The target is the MSHA biogenesis protein MshI from Ferrimonas, and the binder is a 63-residue minibinder.

Target sequence: MALFSKKQAQSSVLGGFVDGNLCYLATDSLAFTPAQINSVDSWKAALASLPKRGIGLRLALSSELYEVISIDRPNVEENELSAALTWAVKDLTNIPLEHQLIDYFELKHQPSGAPKLQVVVTDKRRIQPMVLALDKLKITPELITIEELALTNLLANEPTPQMLLCQTQEQSLNLVVSMEGEFVFNRPISGIEFKEGQTELDRQMQFDSLILEMQRSLDYLDRQLRLAPPTALSLLLPVDIQQWLAPQIQTMFDLPVSSLTSLDRSVQHNLALAASLESLEVRDEA

Starting binder, the first template: MPAYAKRRRKILDELEKKLSEEEYLSFLEERFDKSGLFYLNERTVRKIKNEDVKAALEIIKKR

The predicted pose of the binder on its target:
Amino acid sequence: MALFSKKQAQSSVLGGFVDGNLCYLATDSLAFTPAQINSVDSWKAALASLPKRGIGLRLALSSELYEVISIDRPNVEENELSAALTWAVKDLTNIPLEHQLIDYFELKHQPSGAPKLQVVVTDKRRIQPMVLALDKLKITPELITIEELALTNLLANEPTPQMLLCQTQEQSLNLVVSMEGEFVFNRPISGIEFKEGQTELDRQMQFDSLILEMQRSLDYLDRQLRLAPPTALSLLLPVDIQQWLAPQIQTMFDLPVSSLTSLDRSVQHNLALAASLESLEVRDEA
Amino acid sequence: MPAYAKRRRKILDELEKKLSEEEYLSFLEERFDKSGLFYLNERTVRKIKNEDVKAALEIIKKR
């Protein structure tokens, strides 16, 4: 209850979702015209309609802009961790060392064994020009996060697992699981696509493949993480696809399904909203 | 806007006044190389923002 009242219910934060060369922009109440990420003039125009007082910018990156690599936590001091992680992923990423921007996050729920860090690797050549364009407007993003972490902000803060199925890229779905408002895991699903104009047979084949991947995720939750089964699924897909999928998944899994995309708020704008909900610091003294 | 973001913006504004455009862009590029703008956990956010501020203040003091 109190958590959601603190997750930026006020419109003091603008969320952005960086997808290709565009940044989709939203607050909790409005969606805005996307900005061309490397254009100062485009940003200026996109931001012109916003209140001039104290609005922060929080960004989430589309999954095509980063890699996530699971690494055993190095046995080093905190001040050496960044260098150790850079070294650990140097042969696991296609991004040249001199162009890497990295950070990491931890999983609250992990399988038994040595703790793992989730290292996020991006190519600064894709991101730095945007940041420099914003700096010319005296704007520094408050944070930059990634798609699956931002998506957890659209899920209910419940003691049982909550699922979200999202399509931001062609032939790729992202199944995200949270619990108690915290990221648990995600499963990228490639080779599955729902689109307008598919025959019913094609759509059914894609659905059958999706069901298998969903069952794998349920098995992982149960067997590896030892968590309760999910109690809800949210869809973040094109509107007609949501309408087709929701009743079939609800029947197949006996699971409540809600649809987040509407004619007024696209997949990308929901992700921009999700970015605006990202908590920068839960506690200052931690 | 968080207190750290307000403080950082103020210091960057002062730094920009004291540096040439070329020097300022070089500073921004150096900070991207060391910390970037990714802030995926609380410890990283706090540490990086303090280091950016310290680096900028050292340059401001020398000028």
């Amino acid at each position: 209850m109190a958590l959601f009242s603190k997750k930026q219910a006020q419109s003091s934060v603008l969320g952005g979702f960086v997808d290709g060369n565009l940044c989709y922009l939203a607050t909790d109440s409005l969606a805005f015209t996307p900005a061309q990420i490397n254009s100062v003039d485009s940003w200026k125009a996109a931001l012109a309609s916003l209140p001039k007082r104290g609005i922060g910018l929080r960004l989430a990156l589309s999954s095509e802009l980063y890699e996530v690599i699971s690494i055993d936590r190095p046995n080093v001091e905190e001040n050496e961790l960044s260098a150790a992680l850079t070294w650990a992923v140097k042969d696991l990423t296609n991004i040249p060392l001199e162009h890497q921007l990295i950070d990491y996050f931890e999983l609250k729920h992990q399988p038994s064994g040595a703790p793992k860090l989730q290292v996020v690797v991006t190519d600064k050549r894709r991101i730095q020009p945007m940041v420099l364009a914003l700096d010319k407007l005296k704007i520094t993003p408050e944070l930059i996060t990634i798609e699956e972490l931002a998506l957890t902000n659209l899920l209910a803060n419940e003691p049982t697992p909550q699922m979200l199925l999202c399509q931001t890229q062609e032939q790729s779905l992202n199944l995200v699981v949270s619990m108690e408002g915290e990221f648990v895991f995600n499963r990228p699903i490639s080779g599955i696509e729902f689109k307008e104009g598919q025959t019913e047979l094609d759509r059914q084949m894609q659905f059958d493949s999706l069901i298998l991947e969903m069952q794998r995720s349920l098995d992982y939750l149960d067997r590896q993480l030892r968590l309760a089964p999910p109690t809800a699924l949210s869809l973040l897909l094109p509107v007609d696809i949501q309408q087709w999928l929701a009743p079939q998944i609800q029947t197949m899994f006996d699971l409540p399904v809600s649809s987040l995309t509407s004619l007024d708020r696209s997949v990308q704008h929901n992700l921009a909203l999700a970015a605006s909900l990202e908590s920068l610091e839960v506690r200052d003294e931690a | 806007m968080p207190a750290y973001a307000k403080r950082r913006r103020k210091i960057l504004d002062e730094l920009e006044k004291k540096l040439s455009e070329e020097e300022y862009l070089s500073f921004l590029e150096e900070r991207f190389d060391k910390s970037g703008l990714f802030y995926l956990n609380e410890r990283t956010v706090r540490k990086i923002k303090n280091e950016d501020v310290k680096a900028a203040l050292e340059i401001i003091k020398k000028r």

Every structure and every outcome below is computed: each verdict gives a structure prediction model's opinion of the interface, and nothing here was measured at the bench.

## Mutant 1: Arg9Gly

The first edit fell in helix 1 of the binder. Arg9 formed a salt bridge with target Asp135, hydrogen-bonded to target Thr140 and lay along target Lys138, a neighbor of like charge. Glycine has no side chain with which to do any of this.

Predicted binding affinity following Arg9Gly turned out far lower, and the template stayed as it was. The model could not place Gly9 with confidence, so there were no new contacts to read. The likely reason is the lost positive charge opposite Asp135.

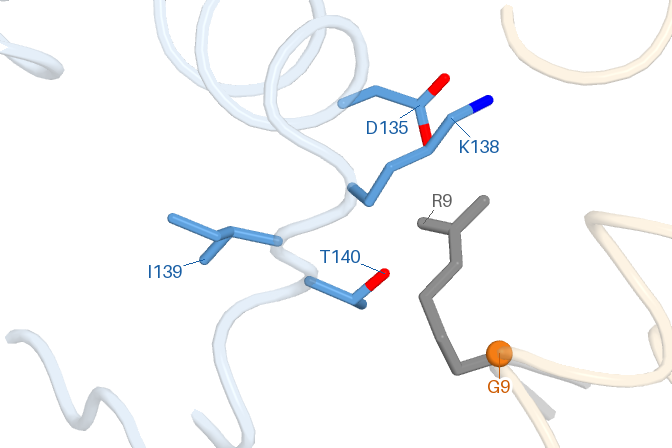
Arg9Gly laid onto the earlier design's pose, with the old side chain in gray, the new one in orange and target residues Asp135, Lys138, Ile139 and Thr140 in blue. Each close-up shows one of several predicted models, with close polar atoms joined by dashes; the text counts only contacts that most of the models share.

## Mutant 2: Asn41Ser

Asn41 sat in the loop before helix 3. Its side chain hydrogen-bonded to the backbone of target Tyr104 and rested against that residue. Serine is smaller but still polar.

If we introduced Asn41Ser, what we saw was tighter predicted binding, so this mutant became the template. Yet Ser41 made only light contact with target Asp103 and Leu280, and the close approach of Arg9 to Lys138 was no longer seen. The contacts do not really explain the gain: on paper, the edit gave up a hydrogen bond.

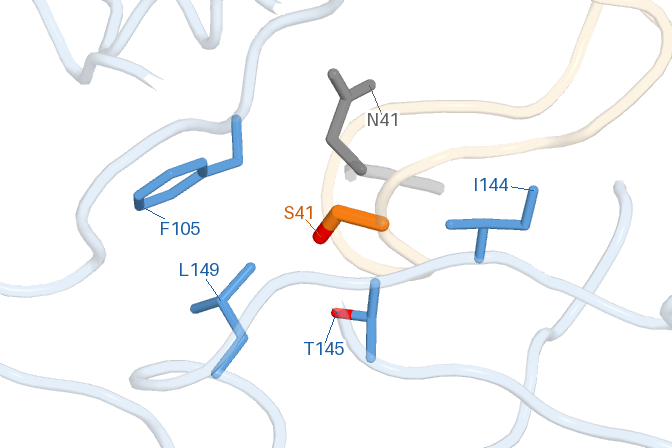
Asn41Ser, with the old binder laid onto the new pose, near target residues Phe105, Ile144, Thr145 and Leu149.

## Mutant 3: Asp13Glu

Asp13, in helix 1, lightly touched target Lys138. Glutamate keeps the negative charge and adds a little length.

Next to the running best, the Asp13Glu variant was predicted to bind the target far worse, and Asp13 was kept. Glu13 had no reliable placement. Since the charge was unchanged, the extra length is the natural suspect, though so slight a starting contact hardly accounts for so large a drop.

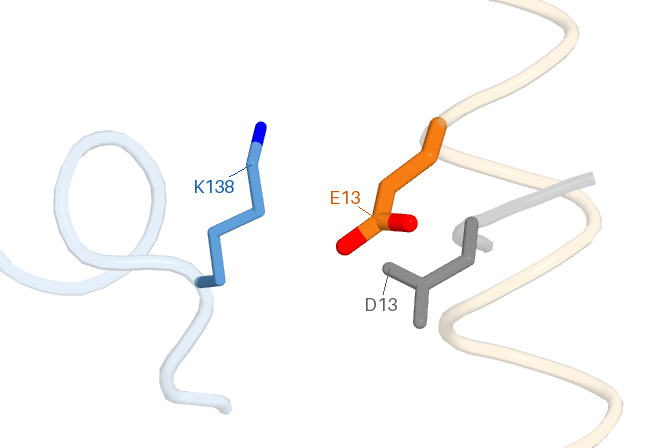
Asp13Glu beside target residue Lys138.

## Mutant 4: Tyr4Asp

Tyr4, near the start of helix 1, used its side chain to hydrogen-bond to the backbone of target Glu142. It also lay against target Leu280 and Val282.

Variant Tyr4Asp, scored against the target: a predicted loss in affinity. The template did not change. Asp4 held no lasting contact, and the whole pose moved. Arg9 came close to Lys138 again, Asp13 gained a salt bridge with Lys138, and Phe32 let go of target Ile127. A small charged group was probably a poor substitute for an aromatic ring beside Leu280 and Val282.

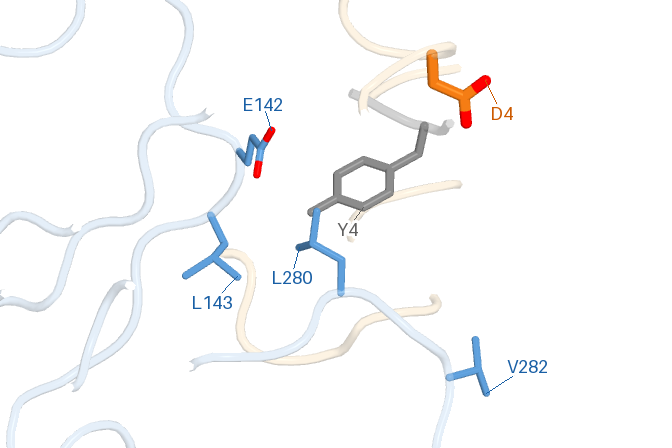
Tyr4Asp with target residues Glu142, Leu143, Leu280 and Val282.

## Mutant 5: Leu40Phe

Leu40 is a loop residue. Its backbone hydrogen-bonded to target Asp103, and its side chain leaned on the same residue.

I'd call Leu40Phe a loser for binding the target, as far as the prediction goes, and Leu40 remained. The position of Phe40 was too uncertain to interpret. Both side chains are nonpolar, so the bulk of the ring is the likelier problem.

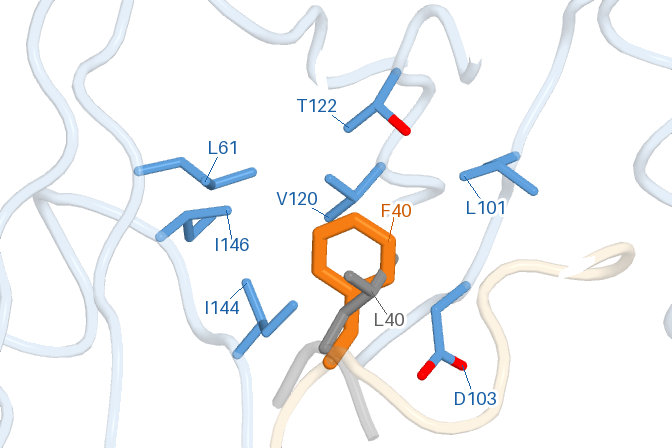
Leu40Phe with target residues including Leu101, Asp103, Val120, Thr122 and Ile144.

## Mutant 6: Tyr4Phe/Glu29Arg/Phe32Tyr

Three edits came together. Tyr4 had the contacts described above. Glu29, in helix 2, brushed target Gln128 and Leu132. Phe32, also in helix 2, lay against target Leu101, Ile127, Gln128 and Val131. The edits removed a hydroxyl at 4, reversed a charge at 29 and added a hydroxyl at 32.

Modelled binding affinity following Tyr4Phe/Glu29Arg/Phe32Tyr turned out far lower, and none of the three was carried forward. No new side chain was placed with confidence. Losing the Tyr4 hydroxyl, and with it the hydrogen bond to Glu142, may have contributed, but the edits cannot be separated.

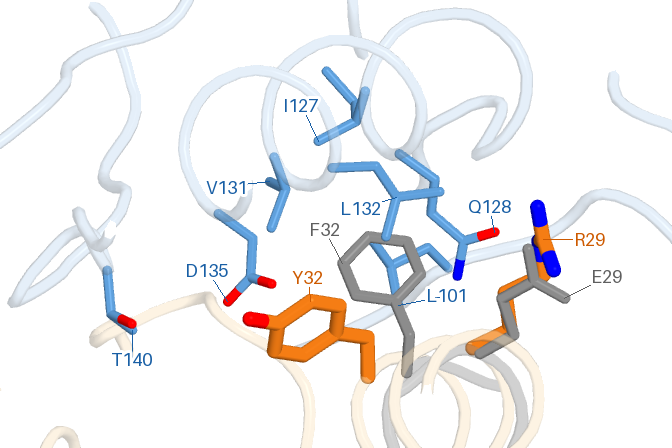
Phe32Tyr and Glu29Arg with target residues including Leu101, Ile127, Gln128, Val131 and Leu132.

## Mutant 7: Leu40His

Here was Leu40 again, with the same backbone hydrogen bond to Asp103 and the same side-chain contact. Histidine brings a ring that is also polar.

If we introduced Leu40His, what we saw was looser predicted binding, so the template still had leucine. His40 could not be located reliably. Phenylalanine and histidine differ in polarity but share a flat ring, which suggests that the site prefers leucine's shape.

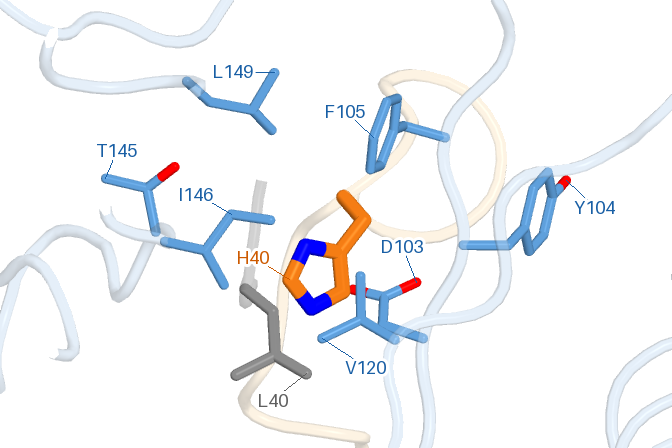
Leu40His laid onto the earlier design's pose, with target residues including Asp103, Tyr104, Phe105, Val120 and Thr145.

## Mutant 8: Leu28Phe/Arg43Tyr/Arg46Val

Leu28, in helix 2, nestled against target Leu132 and Asp135. In helix 3, Arg43 had no lasting target contact, and Arg46 grazed target Val282 and Arg283.

Next to the running best, the Leu28Phe/Arg43Tyr/Arg46Val variant was predicted to bind the target worse, and the template was retained. All three replacements were poorly resolved. Leu28 had the most to lose, so a larger side chain there is a reasonable suspect, but no more than that.

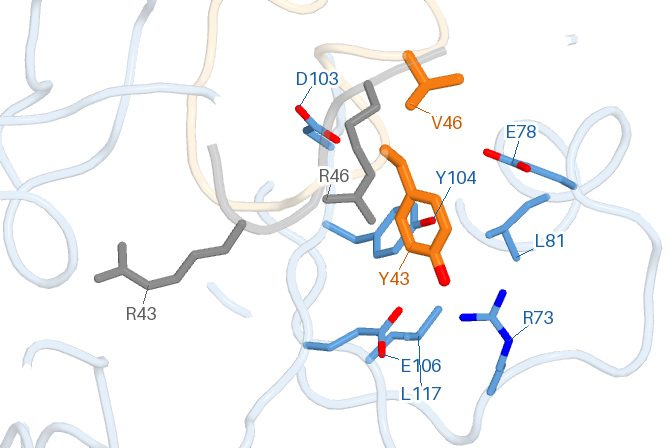
Arg43Tyr and Arg46Val laid onto the earlier design's pose, with target residues including Arg73, Glu78, Asp103 and Tyr104.

## Mutant 9: Arg8Ile/Glu42Pro/Lys47Pro

Arg8, in helix 1, skimmed target Thr140. Glu42, at the start of helix 3, did the same to target Leu280. Lys47, further along helix 3, formed a salt bridge with target Glu285.

Variant Arg8Ile/Glu42Pro/Lys47Pro, scored against the target: a predicted loss in affinity, with no change to the template. The pose shifted, and several contacts actually grew. Ile8 settled on Thr140, and Pro42 on target Leu143, Glu278 and Leu280. Arg43 hydrogen-bonded to target Asn153 and to the backbone of target Leu149, while Arg9 neared Lys138. Pro47 held nothing steadily. The missing Lys47 salt bridge may be part of the cost, and the mutant shows that more contacts need not mean a better prediction.

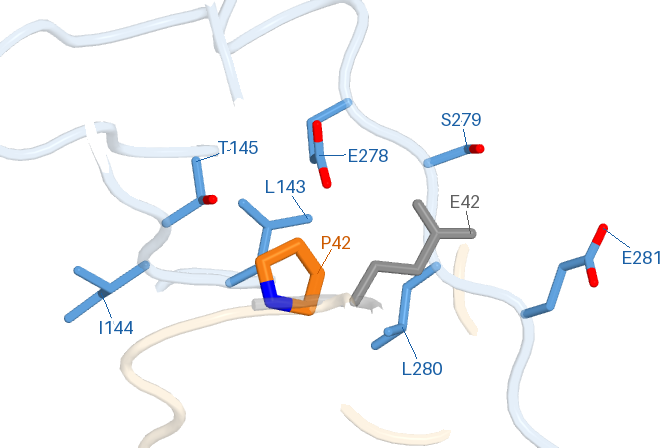
Glu42Pro with target residues including Leu143, Glu278, Leu280 and Glu281.

## Mutant 10: Phe38Thr

Phe38, in the loop after helix 2, pressed its ring against target Ile144. Threonine is smaller and more polar.

I'd call Phe38Thr a heavy loser for binding the target, by the model's prediction, and Phe38 stayed. Thr38 was not confidently positioned. The probable reason is the loss of a large nonpolar surface facing Ile144.

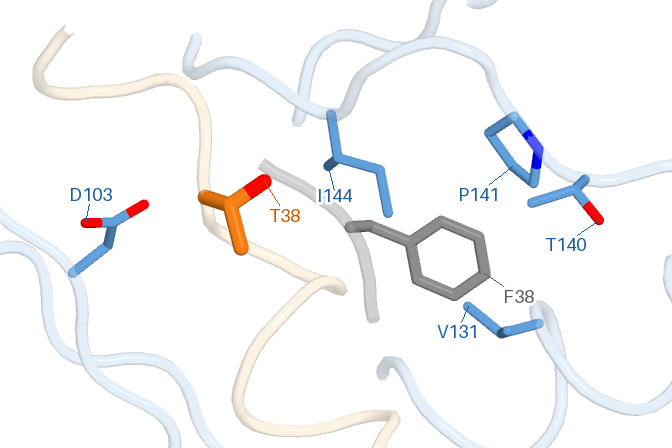
Phe38Thr laid onto the earlier design's pose, with target residues Asp103, Val131, Thr140, Pro141 and Ile144.

## Mutant 11: Glu16Lys/Arg43Asp/Lys47Gly

Glu16, in helix 1, formed a salt bridge with target Lys138, although it also sat near the like-charged Asp135. Arg43 had no steady contact, and Lys47 paired with Glu285.

Computed binding affinity following Glu16Lys/Arg43Asp/Lys47Gly turned out far lower, and the template was left alone. None of the new side chains had a dependable position. Lys16 would bring positive charge toward Lys138, and Gly47 has no charge to offer Glu285. Losing those pairings probably hurt, in shares we cannot assign.

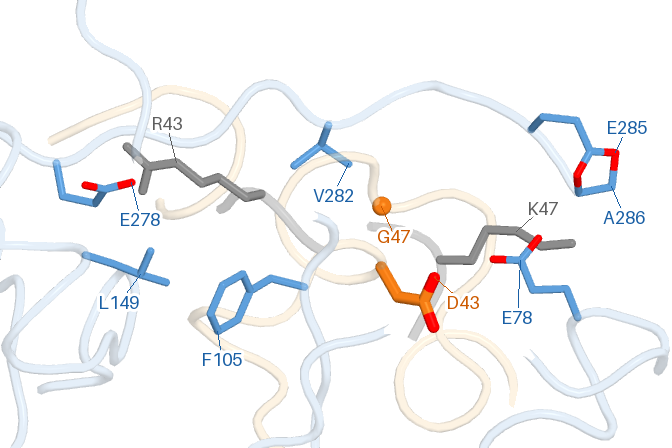
Arg43Asp and Lys47Gly laid onto the earlier design's pose, with target residues including Glu78, Leu149, Glu278 and Glu285.

## Mutant 12: Tyr24Phe

Tyr24, in helix 2, hydrogen-bonded to target Asp135 and lay against it. This edit removed one hydroxyl and kept the ring.

If we introduced Tyr24Phe, what we saw was far looser predicted binding, and Tyr24 was kept. Phe24 had no trustworthy pose. With so small a change, the lost hydrogen bond to Asp135 is the obvious inference.

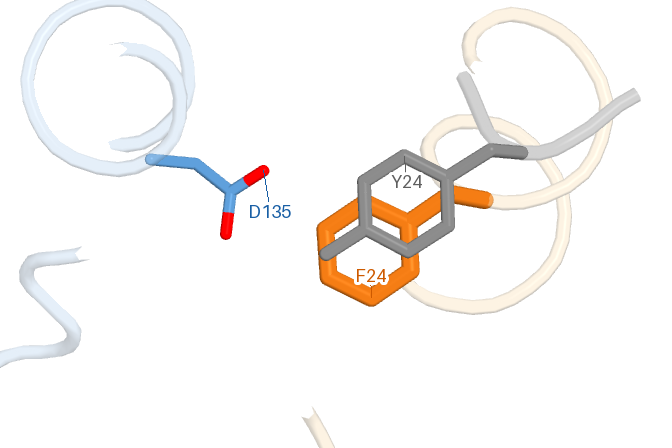
Tyr24Phe laid onto the earlier design's pose, beside target residue Asp135.

## Mutant 13: Glu16Gln/Glu29Met/Glu42His

Three glutamates changed at once: Glu16 with its Lys138 salt bridge, Glu29 with its faint touches on Gln128 and Leu132, and Glu42 with its faint touch on Leu280.

Next to the running best, the Glu16Gln/Glu29Met/Glu42His variant was predicted to bind the target far worse, so all three glutamates remained. The replacements could not be placed clearly. Neutral Gln16 cannot form a salt bridge with Lys138, a plausible part of the loss, though the trial does not isolate it.

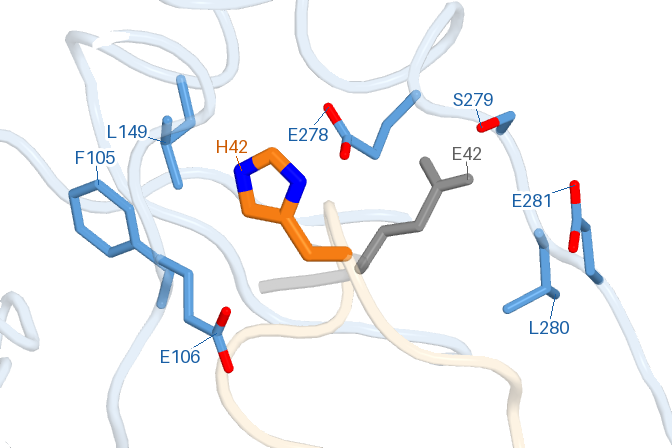
Glu42His with target residues including Phe105, Leu149, Glu278, Leu280 and Glu281.

## Mutant 14: Thr44Phe

Thr44, in helix 3, made slight contact with target Asp103 and Tyr104.

Variant Thr44Phe, scored against the target: a predicted loss in affinity, and threonine was retained. Phe44 was not resolved with confidence. Its much greater size may not suit a spot where a small residue already lay close to the target.

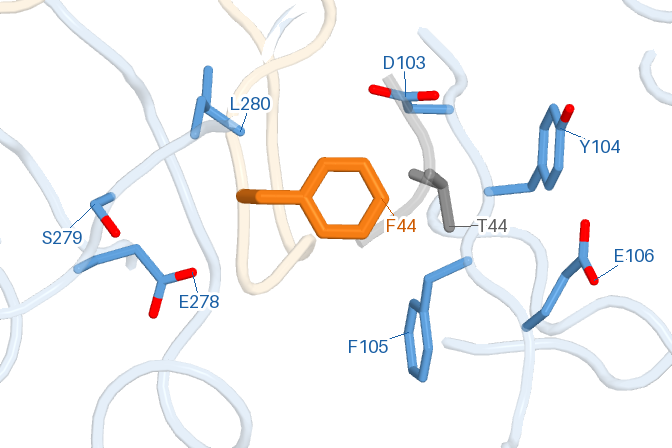
Thr44Phe laid onto the earlier design's pose, with target residues including Asp103, Tyr104, Phe105 and Leu280.

## Mutant 15: Glu42Lys

Glu42 appeared this time by itself, still only grazing Leu280. Lysine reverses its charge.

I'd call Glu42Lys a loser for binding the target, again as a prediction, and the template kept Glu42. Lys42 had no clear position, and the old contact was too faint to explain the result.

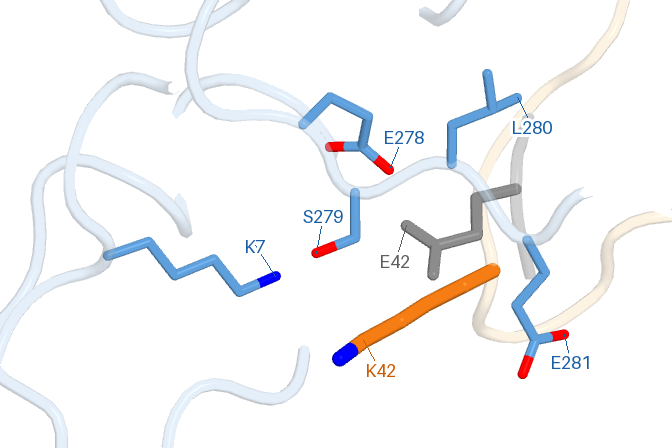
Glu42Lys with target residues Lys7, Glu278, Ser279, Leu280 and Glu281.

## Mutant 16: Phe32His/Glu42Asn/Val45His

Phe32 still filled its place among Leu101, Ile127, Gln128 and Val131. Glu42 touched Leu280 lightly, and Val45, in helix 3, rested on Asp103.

Expected binding affinity following Phe32His/Glu42Asn/Val45His turned out far lower, and the template went on unchanged. The new side chains were all uncertain. A more polar ring at 32 suits those mostly nonpolar neighbors less well, which may account for some of the drop.

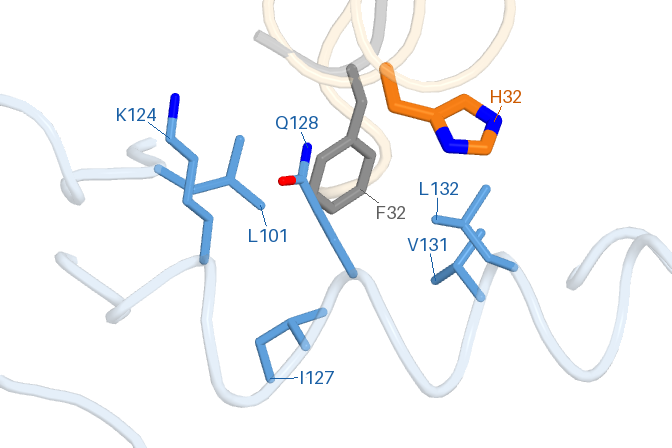
Phe32His with target residues including Leu101, Ile127, Gln128, Val131 and Leu132.

## Mutant 17: Leu37Tyr/Val45Arg/Lys49Phe

Leu37, in the loop after helix 2, and Lys49, in helix 3, had no lasting target contact. Val45 rested on Asp103.

If we introduced Leu37Tyr/Val45Arg/Lys49Phe, what we saw was far tighter predicted binding, and this mutant became the template. The pose shifted. The Arg45 side chain hydrogen-bonded to the backbone of Glu142 and covered Leu143, Phe49 lay on Thr140, and Tyr37 just reached Leu101. Pro2 met Leu280, Asp13 paired with Lys138, and Arg9 again neared Lys138. Tyr4 lost its hydrogen bond to Glu142, and Arg9 its bond to Thr140. The new contacts from Arg45 and Phe49 probably outweighed those losses, but the three edits were never tested apart.

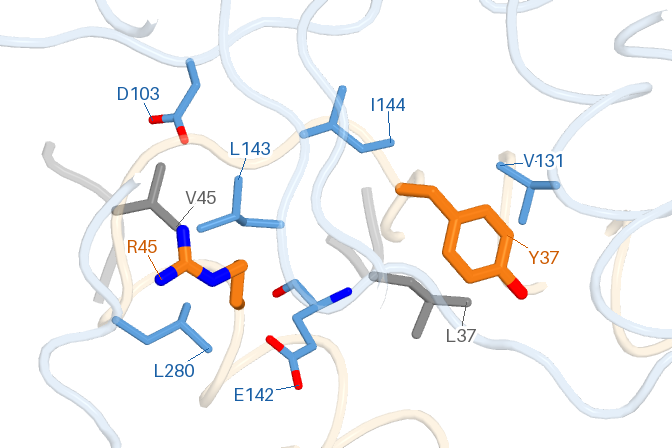
Leu37Tyr and Val45Arg with target residues including Asp103, Glu142, Leu143 and Leu280.

## The best design

The overall best was mutant 17, which carried Asn41Ser, Leu37Tyr, Val45Arg and Lys49Phe. Its predicted affinity was far above the starting binder's.

Final binder: MPAYAKRRRKILDELEKKLSEEEYLSFLEERFDKSGYFYLSERTRRKIFNEDVKAALEIIKKR

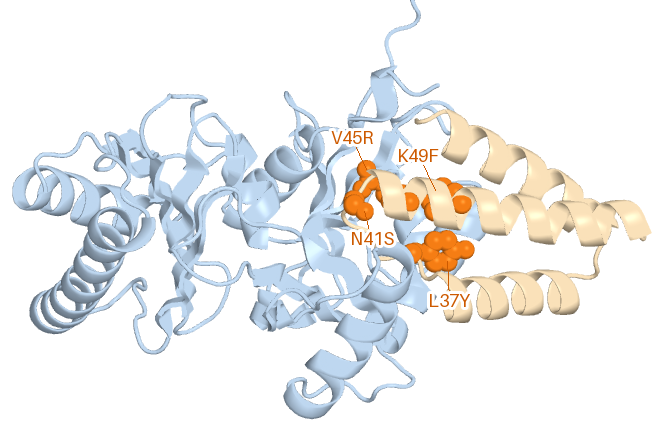
The whole final complex, with the target in pale blue, the binder in pale orange and the side chains that differ from the start as orange spheres.

## What this target wants from a binder

The predictions favor matching charges along helix 1. Arg9 should stay positive to face Asp135, and an acid at 16 suits Lys138, although Glu16 was only ever changed in company. Asp13 also pairs with Lys138 in the final model, and even glutamate was a poor replacement.

In helix 2, they favor the tyrosine hydroxyl at 24, facing Asp135. Phe32 and Leu28 look best left as nonpolar side chains, a more tentative lesson because both were edited only in groups. In the loop that follows, Phe38 should stay large and nonpolar, and Leu40 should not become a ring. Serine was preferred at 41, for reasons the contacts leave open.

In helix 3, a small residue is favored at 44, and Glu42 is safer unchanged. Arg45 and Phe49 look promising against Glu142, Leu143 and Thr140, with credit shared among three edits. What the predictions say to avoid is reversing or deleting charge opposite Asp135 and Lys138, trimming the aromatic at 38, and assuming that a longer list of contacts will bring a better predicted affinity.